A nanobody against bacterial glutaredoxin

The starting design was a nanobody seated against a helix, a strand and adjoining loops of a bacterial glutaredoxin.

Target: MPETADTKVIVYTTPTCPDCRALKAWLDARGVPFEERDLSDQTVMEEAKARTGVRVAPITLVGEKVFYGTFPSQKPGLAEALGLSKAA

Starting nanobody: QVQLQESGGGLVQAGGSLRLSCAASGTFFIIHLMGWYRQAPGKEREFVATIEEDLDTVYADSVKGRFTISRDNAKNTVYLQMNSLKPEDTAVYYCAVLVEGGYLERYWGQGTQVTVSS

In silico complex, binder last:
């Protein structure tokens, strides 16, 4: 299991987002803890805009890094940032 | 990689004004988001204002109407005009930027002290 040694993972999602579902399943399968925030909540949407300037799910925060776009496009960078990409 | 140089902090009387500047330099092409944060003693760092590359802005409720964020994309510099300053605005003010790449990466400045006396 990856340790959460001072690295917090936050995922901004929406209820009907297939990429969000795939991303969460990928994290769960690898034992990566994360906090989910729902962009359909206006306060959460404003928070995401202020923190990242990105408004479209999924948005993944790993420490000081912000990943956005489709899950396949985020996946290589996420694996590296989370220490999961040994086998590529 | 990216270096941030903050300036403009200092001591000012309540009701006064200050203008903070933060210049970004380094190997990058586009700065997606620039912003200001502050941390008062014994408190968590809090959001003040951000400005996107297209100049769209977000402000914390506590500073709306008093502070104005702006940026000069040609100089990769963000500014914070702080008017009607209150003792409650006393804090270390940090510049932060999100730089585009395969993902967005956040960089922080060293901070500049703002002290508002009554």

Numbering is sequential along each chain. The nanobody's CDR2 faced the target's Lys49, Ala50 and Arg55, CDR1 met target Thr52 and Gly53, and CDR3 ran along target Glu64 to Tyr68, pairing backbone to backbone. All structures and binding outcomes here came from prediction, not measurement. Each mutant was compared with the template, the best design up to that point.

Mutant 1. I30P changed a CDR1 residue with no steady contact, and E105Q neutralized a CDR3 glutamate salt-bridged to target Lys65. The interface was predicted to bind better, and both edits entered the template. Gln105 hydrogen-bonded to the backbone of target Glu64, while Pro30 made no steady contact. A neutral amide may suit a site flanked by both charges, though the proline could also have contributed.

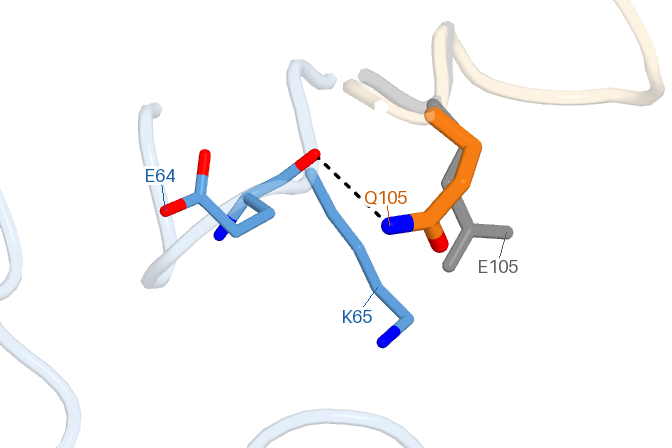
E105Q beside target Glu64 and Lys65, with the old side chain gray, the new one orange and target residues blue. Here and below, any dashes link polar atoms that lie close in one sampled model; the description keeps to bonds found in a majority of the models.

Mutant 2. In CDR2, D56N removed salt bridges to target Lys49 and Arg55, and V58Y enlarged a residue resting on target Lys49 and Ala50. This left a stronger predicted binder, and both edits were kept. Asn56 only grazed Arg55, but Tyr58 hydrogen-bonded to it while preserving the packing. Binder His32 gained a bond to the target's Gly53 backbone, and binder Leu33 and Phe47 reached target Arg51, suggesting a snugger fit.

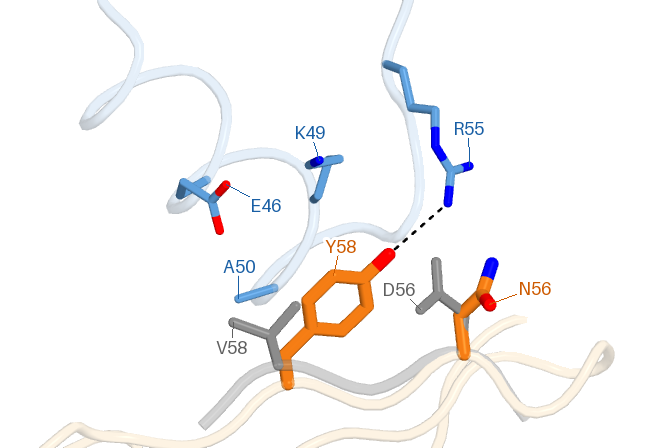
V58Y and D56N near target Lys49, Ala50 and Arg55.

Mutant 3. H32N replaced the CDR1 histidine bonded to the backbone of target Thr52 and Gly53. In CDR3, L98R and Y103S replaced residues lying against target Thr52 and Val66, and Lys65 and Phe67, respectively. The predicted call was sharply reduced binding. No reliable pose emerged; putting a charge into a nonpolar contact was one plausible cause.

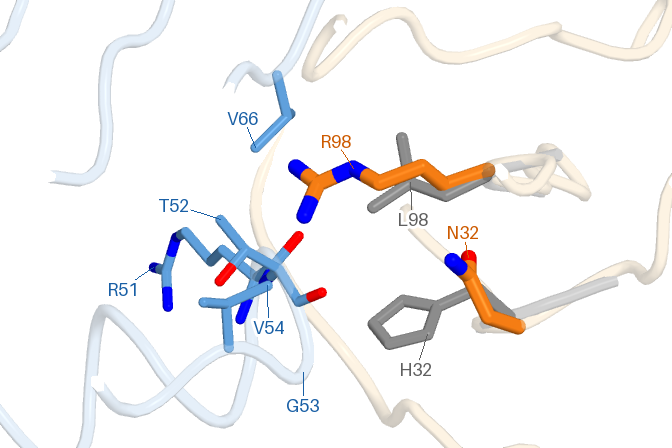
L98R and H32N laid onto the template's pose, near target Thr52, Gly53 and Val66.

Mutant 4. E53S changed a CDR2 residue without steady contacts, Y58V removed the tyrosine bonded to target Arg55, and Q105E replaced the amide bonded to target Glu64. In a word, the prediction was worse. The salt bridge to target Lys65 returned and binder Asn56 bonded to Arg55, but these apparently did not offset the lost bonds and weakened CDR1 contacts.

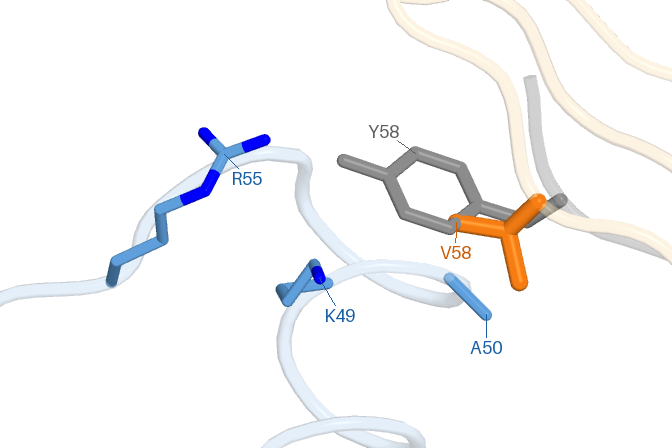
Y58V near target Lys49, Ala50 and Arg55.

Mutant 5. N56T altered the residue grazing target Arg55, and Q105R replaced the glutamine bonded to target Glu64. The interface was modelled to bind far worse. Thr56 still only brushed Arg55, while Arg105 sat close to target Lys65, where the like charges may have repelled.

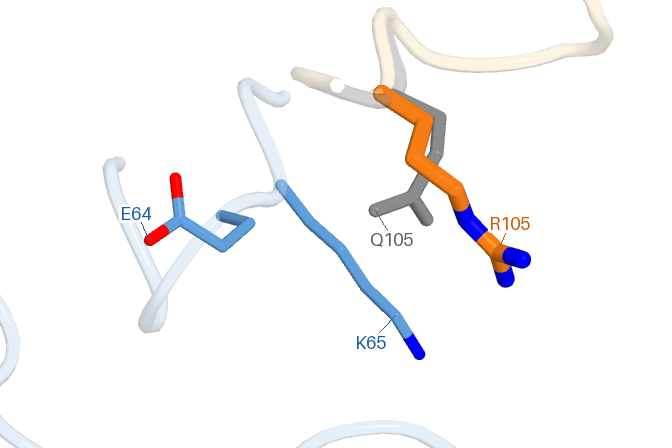
Q105R beside target Glu64 and Lys65.

Mutant 6. T50Y enlarged a CDR2 threonine bonded to the backbone of target Ala50, and Y58M replaced the tyrosine reaching target Arg55. These left a much weaker predicted binder. Both new residues lay against target Lys49 and Ala50, and Tyr50 bonded to the Lys49 backbone. However, Met58 made no bond to Arg55 and CDR1 lost contacts, perhaps displaced by the added bulk.

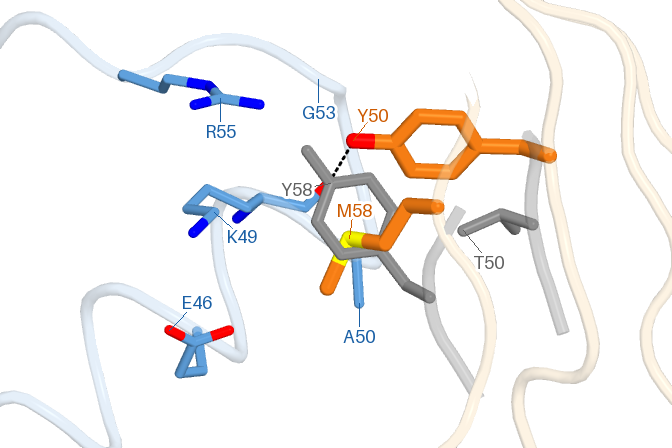
Y58M and T50Y near target Lys49, Ala50 and Arg55.

Mutant 7. E52L removed a CDR2 salt bridge to target Arg55. R106Y replaced a CDR3 arginine that formed a salt bridge and backbone pairing with target Glu64 and bonded to the target's Arg51 backbone. The predicted call was reduced binding. Tyr106 kept the hydrogen bonds and Leu52 still touched target Gly53, so the missing salt bridges were the likeliest cost.

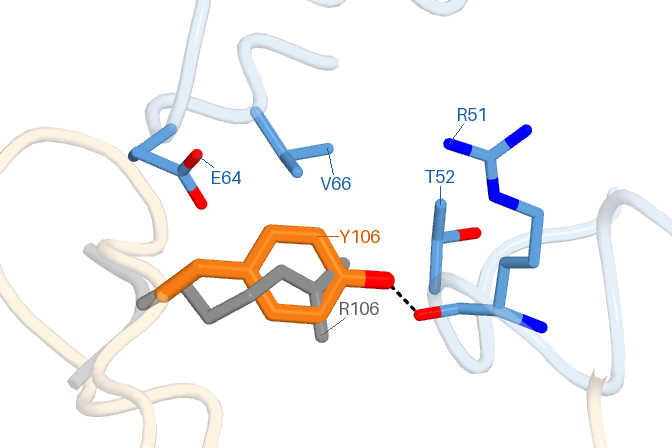
R106Y near target Arg51, Glu64 and Val66.

Mutant 8. L33F enlarged the CDR1 leucine against target Arg51 and Thr52. L104I reshaped the CDR3 leucine paired with target Val66 and touching Tyr68, and R106Q removed the charge facing target Glu64. The computed verdict was far worse. No convincing pose was found, so the damage could not be traced to any one edit.

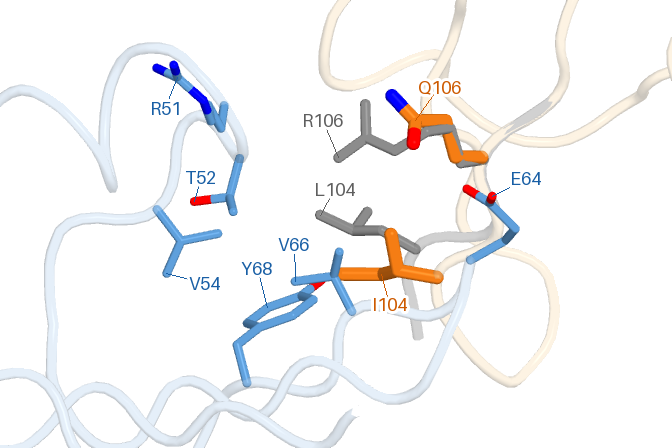
L104I and R106Q laid onto the template's pose, near target Glu64, Val66 and Tyr68.

Mutant 9. L104T and R106G shrank the residues paired with the backbone of target Val66 and Glu64. The interface was predicted to bind far worse, with no dependable pose. Backbone pairing probably needs side-chain support: threonine offers less nonpolar surface, and glycine trades the charge for flexibility.

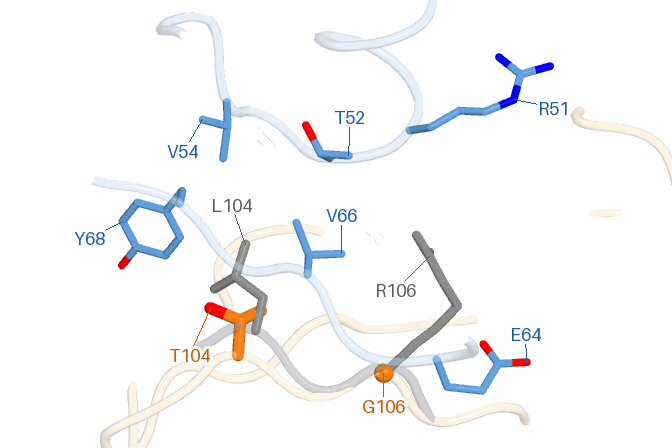
L104T and R106G laid onto the template's pose, near target Glu64, Val66 and Tyr68.

Mutant 10. Y58R replaced the tyrosine bonded to target Arg55, and Y103P the one lying against target Lys65 and Phe67. The result was a far weaker predicted binder. Arg58 found a salt bridge with target Glu46 but sat near the target's positive Lys49 and Arg55, a likely penalty. Pro103 kept the packing, though it may have constrained the loop.

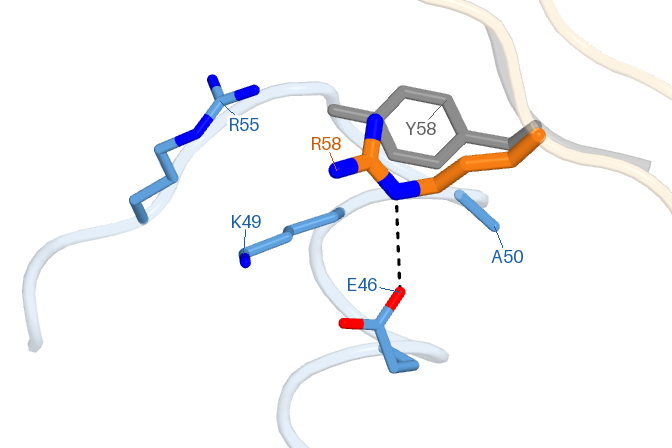
Y58R among target Glu46, Lys49 and Arg55.

Mutant 11. H32D put an acid in place of the histidine bonded to target Thr52 and Gly53, and L98R charged the contact with target Thr52 and Val66. The predicted call was greatly reduced binding, without a trustworthy pose. Aspartate cannot normally donate hydrogen bonds to backbone carbonyls, and arginine probably suited the nonpolar contact poorly; either could have been responsible.

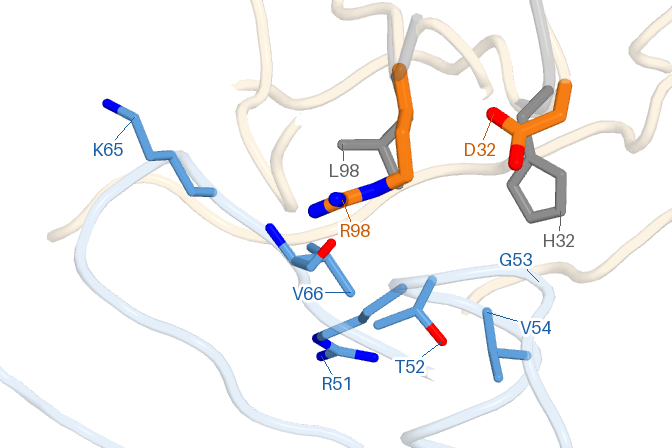
L98R and H32D laid onto the template's pose, near target Thr52, Gly53 and Val66.

Mutant 12. Y58V and Q105E restored the starting residues in place of those bonded to target Arg55 and Glu64. Summed up, the prediction was much worse. Val58 touched only target Ala50, and binder Leu33 and Phe47 lost target Arg51. The recovered salt bridge to target Lys65 apparently could not compensate.

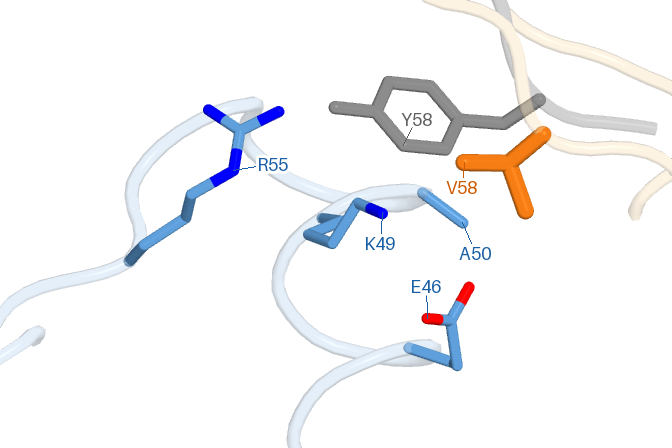
Y58V near target Lys49, Ala50 and Arg55.

Mutant 13. F28I and F29R in CDR1 and D54G in CDR2 changed residues with no steady target contact. The interface was predicted to bind better, and all three edits joined the template. The new residues made no steady contact either, so the contacts did not explain the gain. An effect on loop shape was possible.

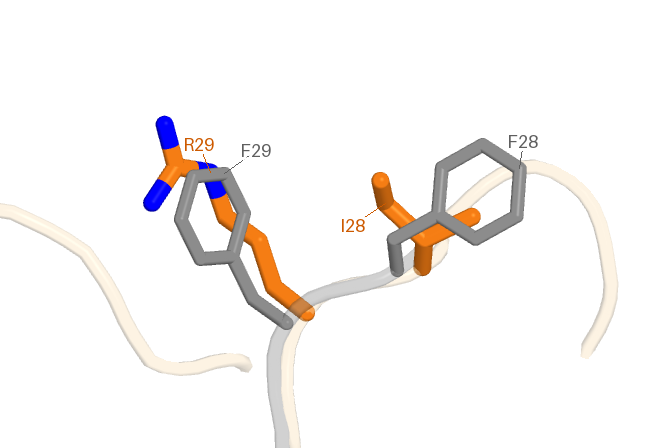
F28I and F29R, with no target residue close enough to be drawn.

Mutant 14. Y58Q replaced the ring bonded to target Arg55, and Y103E the ring against target Lys65 and Phe67. They left a weaker predicted binder. Both new residues kept their packing partners, and Glu103 added a salt bridge to Lys65. The Arg55 bond and some packing on target Arg51 disappeared, which probably outweighed that gain.

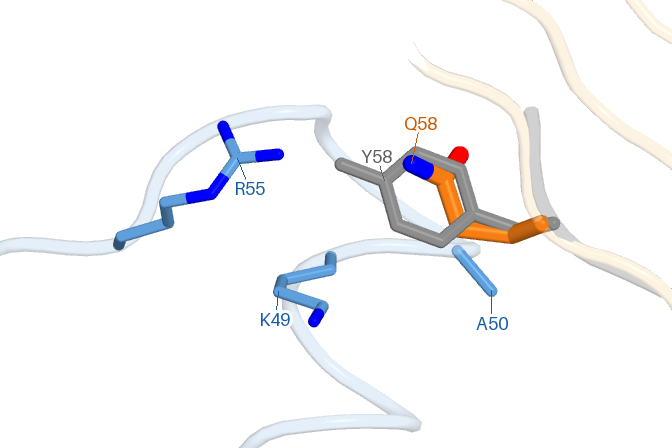
Y58Q near target Lys49, Ala50 and Arg55.

Mutant 15. E53S changed a residue lacking steady contacts, and Q105R replaced the amide bonded to the target's Glu64 backbone. The predicted call was reduced binding. Arg105 leaned on Glu64 without that bond, and this time showed no close approach to target Lys65. The lost bond was thus the feature common to both arginine mutants.

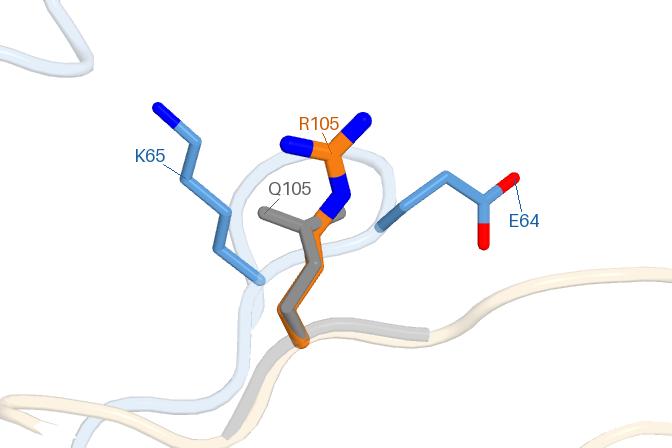
Q105R beside target Glu64 and Lys65.

Mutant 16. Y58V and Q105E, now on the newer template, again removed the residues bonded to target Arg55 and Glu64. The computed verdict was worse. Glu105 regained target Lys65, but binder Leu33, Tyr37 and Phe47 all lost target Arg51, suggesting that the replaced pair helped seat the wider interface.

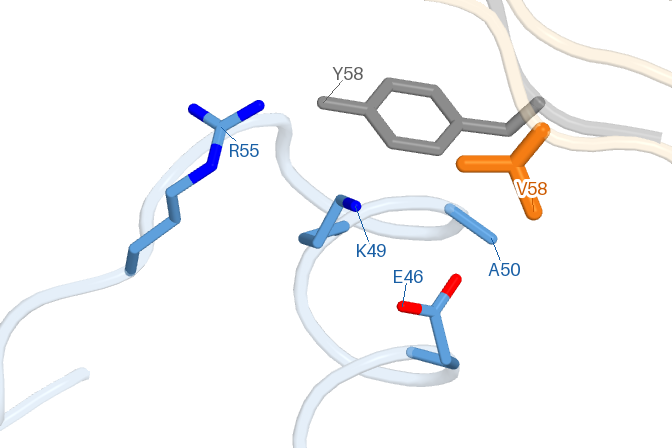
Y58V near target Lys49, Ala50 and Arg55.

Mutant 17. N56Y enlarged the residue grazing target Arg55, while L98A and L104A trimmed the leucines flanking target Val66. The interface was modelled to bind far worse, and no credible pose appeared. Stripping the nonpolar cover from Val66 was a likely cause, although the tyrosine could not be excluded.

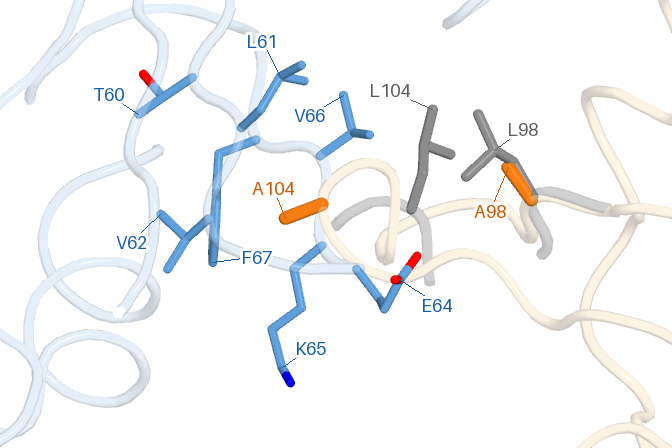
L104A and L98A laid onto the template's pose, near target Glu64, Lys65, Val66 and Phe67.

Mutant 18. Y103F removed the hydroxyl from the ring against target Lys65 and Phe67, and L104I shifted the branch point of the residue against target Val66 and Tyr68. This left a weaker predicted binder. Both kept their contacts, and binder Glu100 bonded to Tyr68, but binder Leu98 lost Val66 and binder Glu52 lost target Gly53. The fit seemed sensitive even to conservative changes.

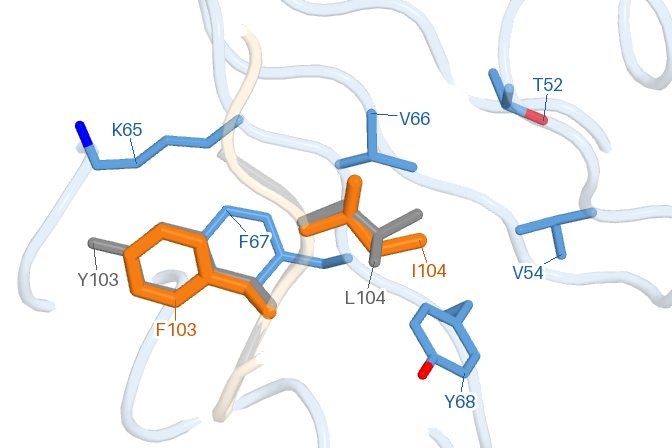
L104I and Y103F along target Lys65, Val66, Phe67 and Tyr68.

Mutant 19. L33V shortened the leucine against target Arg51 and Thr52, N56T altered the residue grazing target Arg55, and Y58W enlarged the ring bonded to it. The predicted call was sharply reduced binding. Val33 scarcely reached the target, and Trp58 touched target Glu46, Lys49 and Ala50 without bonding to Arg55. Framework packing on Arg51 also vanished, suggesting a looser fit.

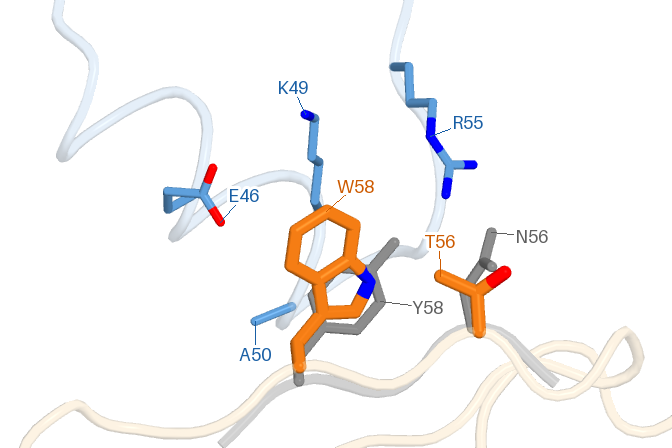
Y58W and N56T near target Glu46, Lys49, Ala50 and Arg55.

The best design was mutant 13, carrying F28I, F29R, I30P, D54G, D56N, V58Y and E105Q. It was predicted to bind far better than the start, with a confidently modelled interface.

Final nanobody: QVQLQESGGGLVQAGGSLRLSCAASGTIRPIHLMGWYRQAPGKEREFVATIEEGLNTYYADSVKGRFTISRDNAKNTVYLQMNSLKPEDTAVYYCAVLVEGGYLQRYWGQGTQVTVSS

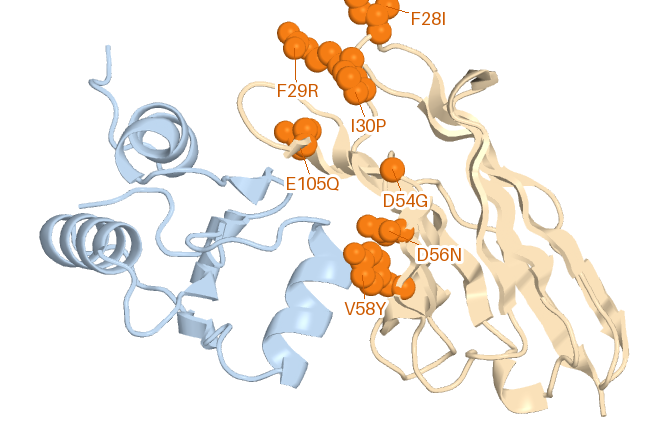
The final complex, target pale blue and binder pale orange, with side chains that differ from the start as orange spheres.

Since edits always came in groups, individual preferences remain inferences. Along the target's strand, the predictions favor binder Leu98 and Leu104 around Val66, Tyr103 against Lys65 and Phe67, and neutral Gln105 and positive Arg106 at Glu64, supported by framework Trp108. Around the target's helix and following loop, they favor binder His32 and Thr50 bonding to backbone, and Leu33, Tyr37 and Phe47 covering Arg51. Target Arg55 appears best met by binder Glu52 and by Tyr58, which combines packing with a hydrogen bond that none of its replacements reproduced.

The predictions disfavor shrinking or charging the CDR3 leucines, removing the charge at binder position 106, and placing arginine at binder positions 58 or 105. Above all, they favor preserving close packing and hydrogen bonds over trading them for a new salt bridge.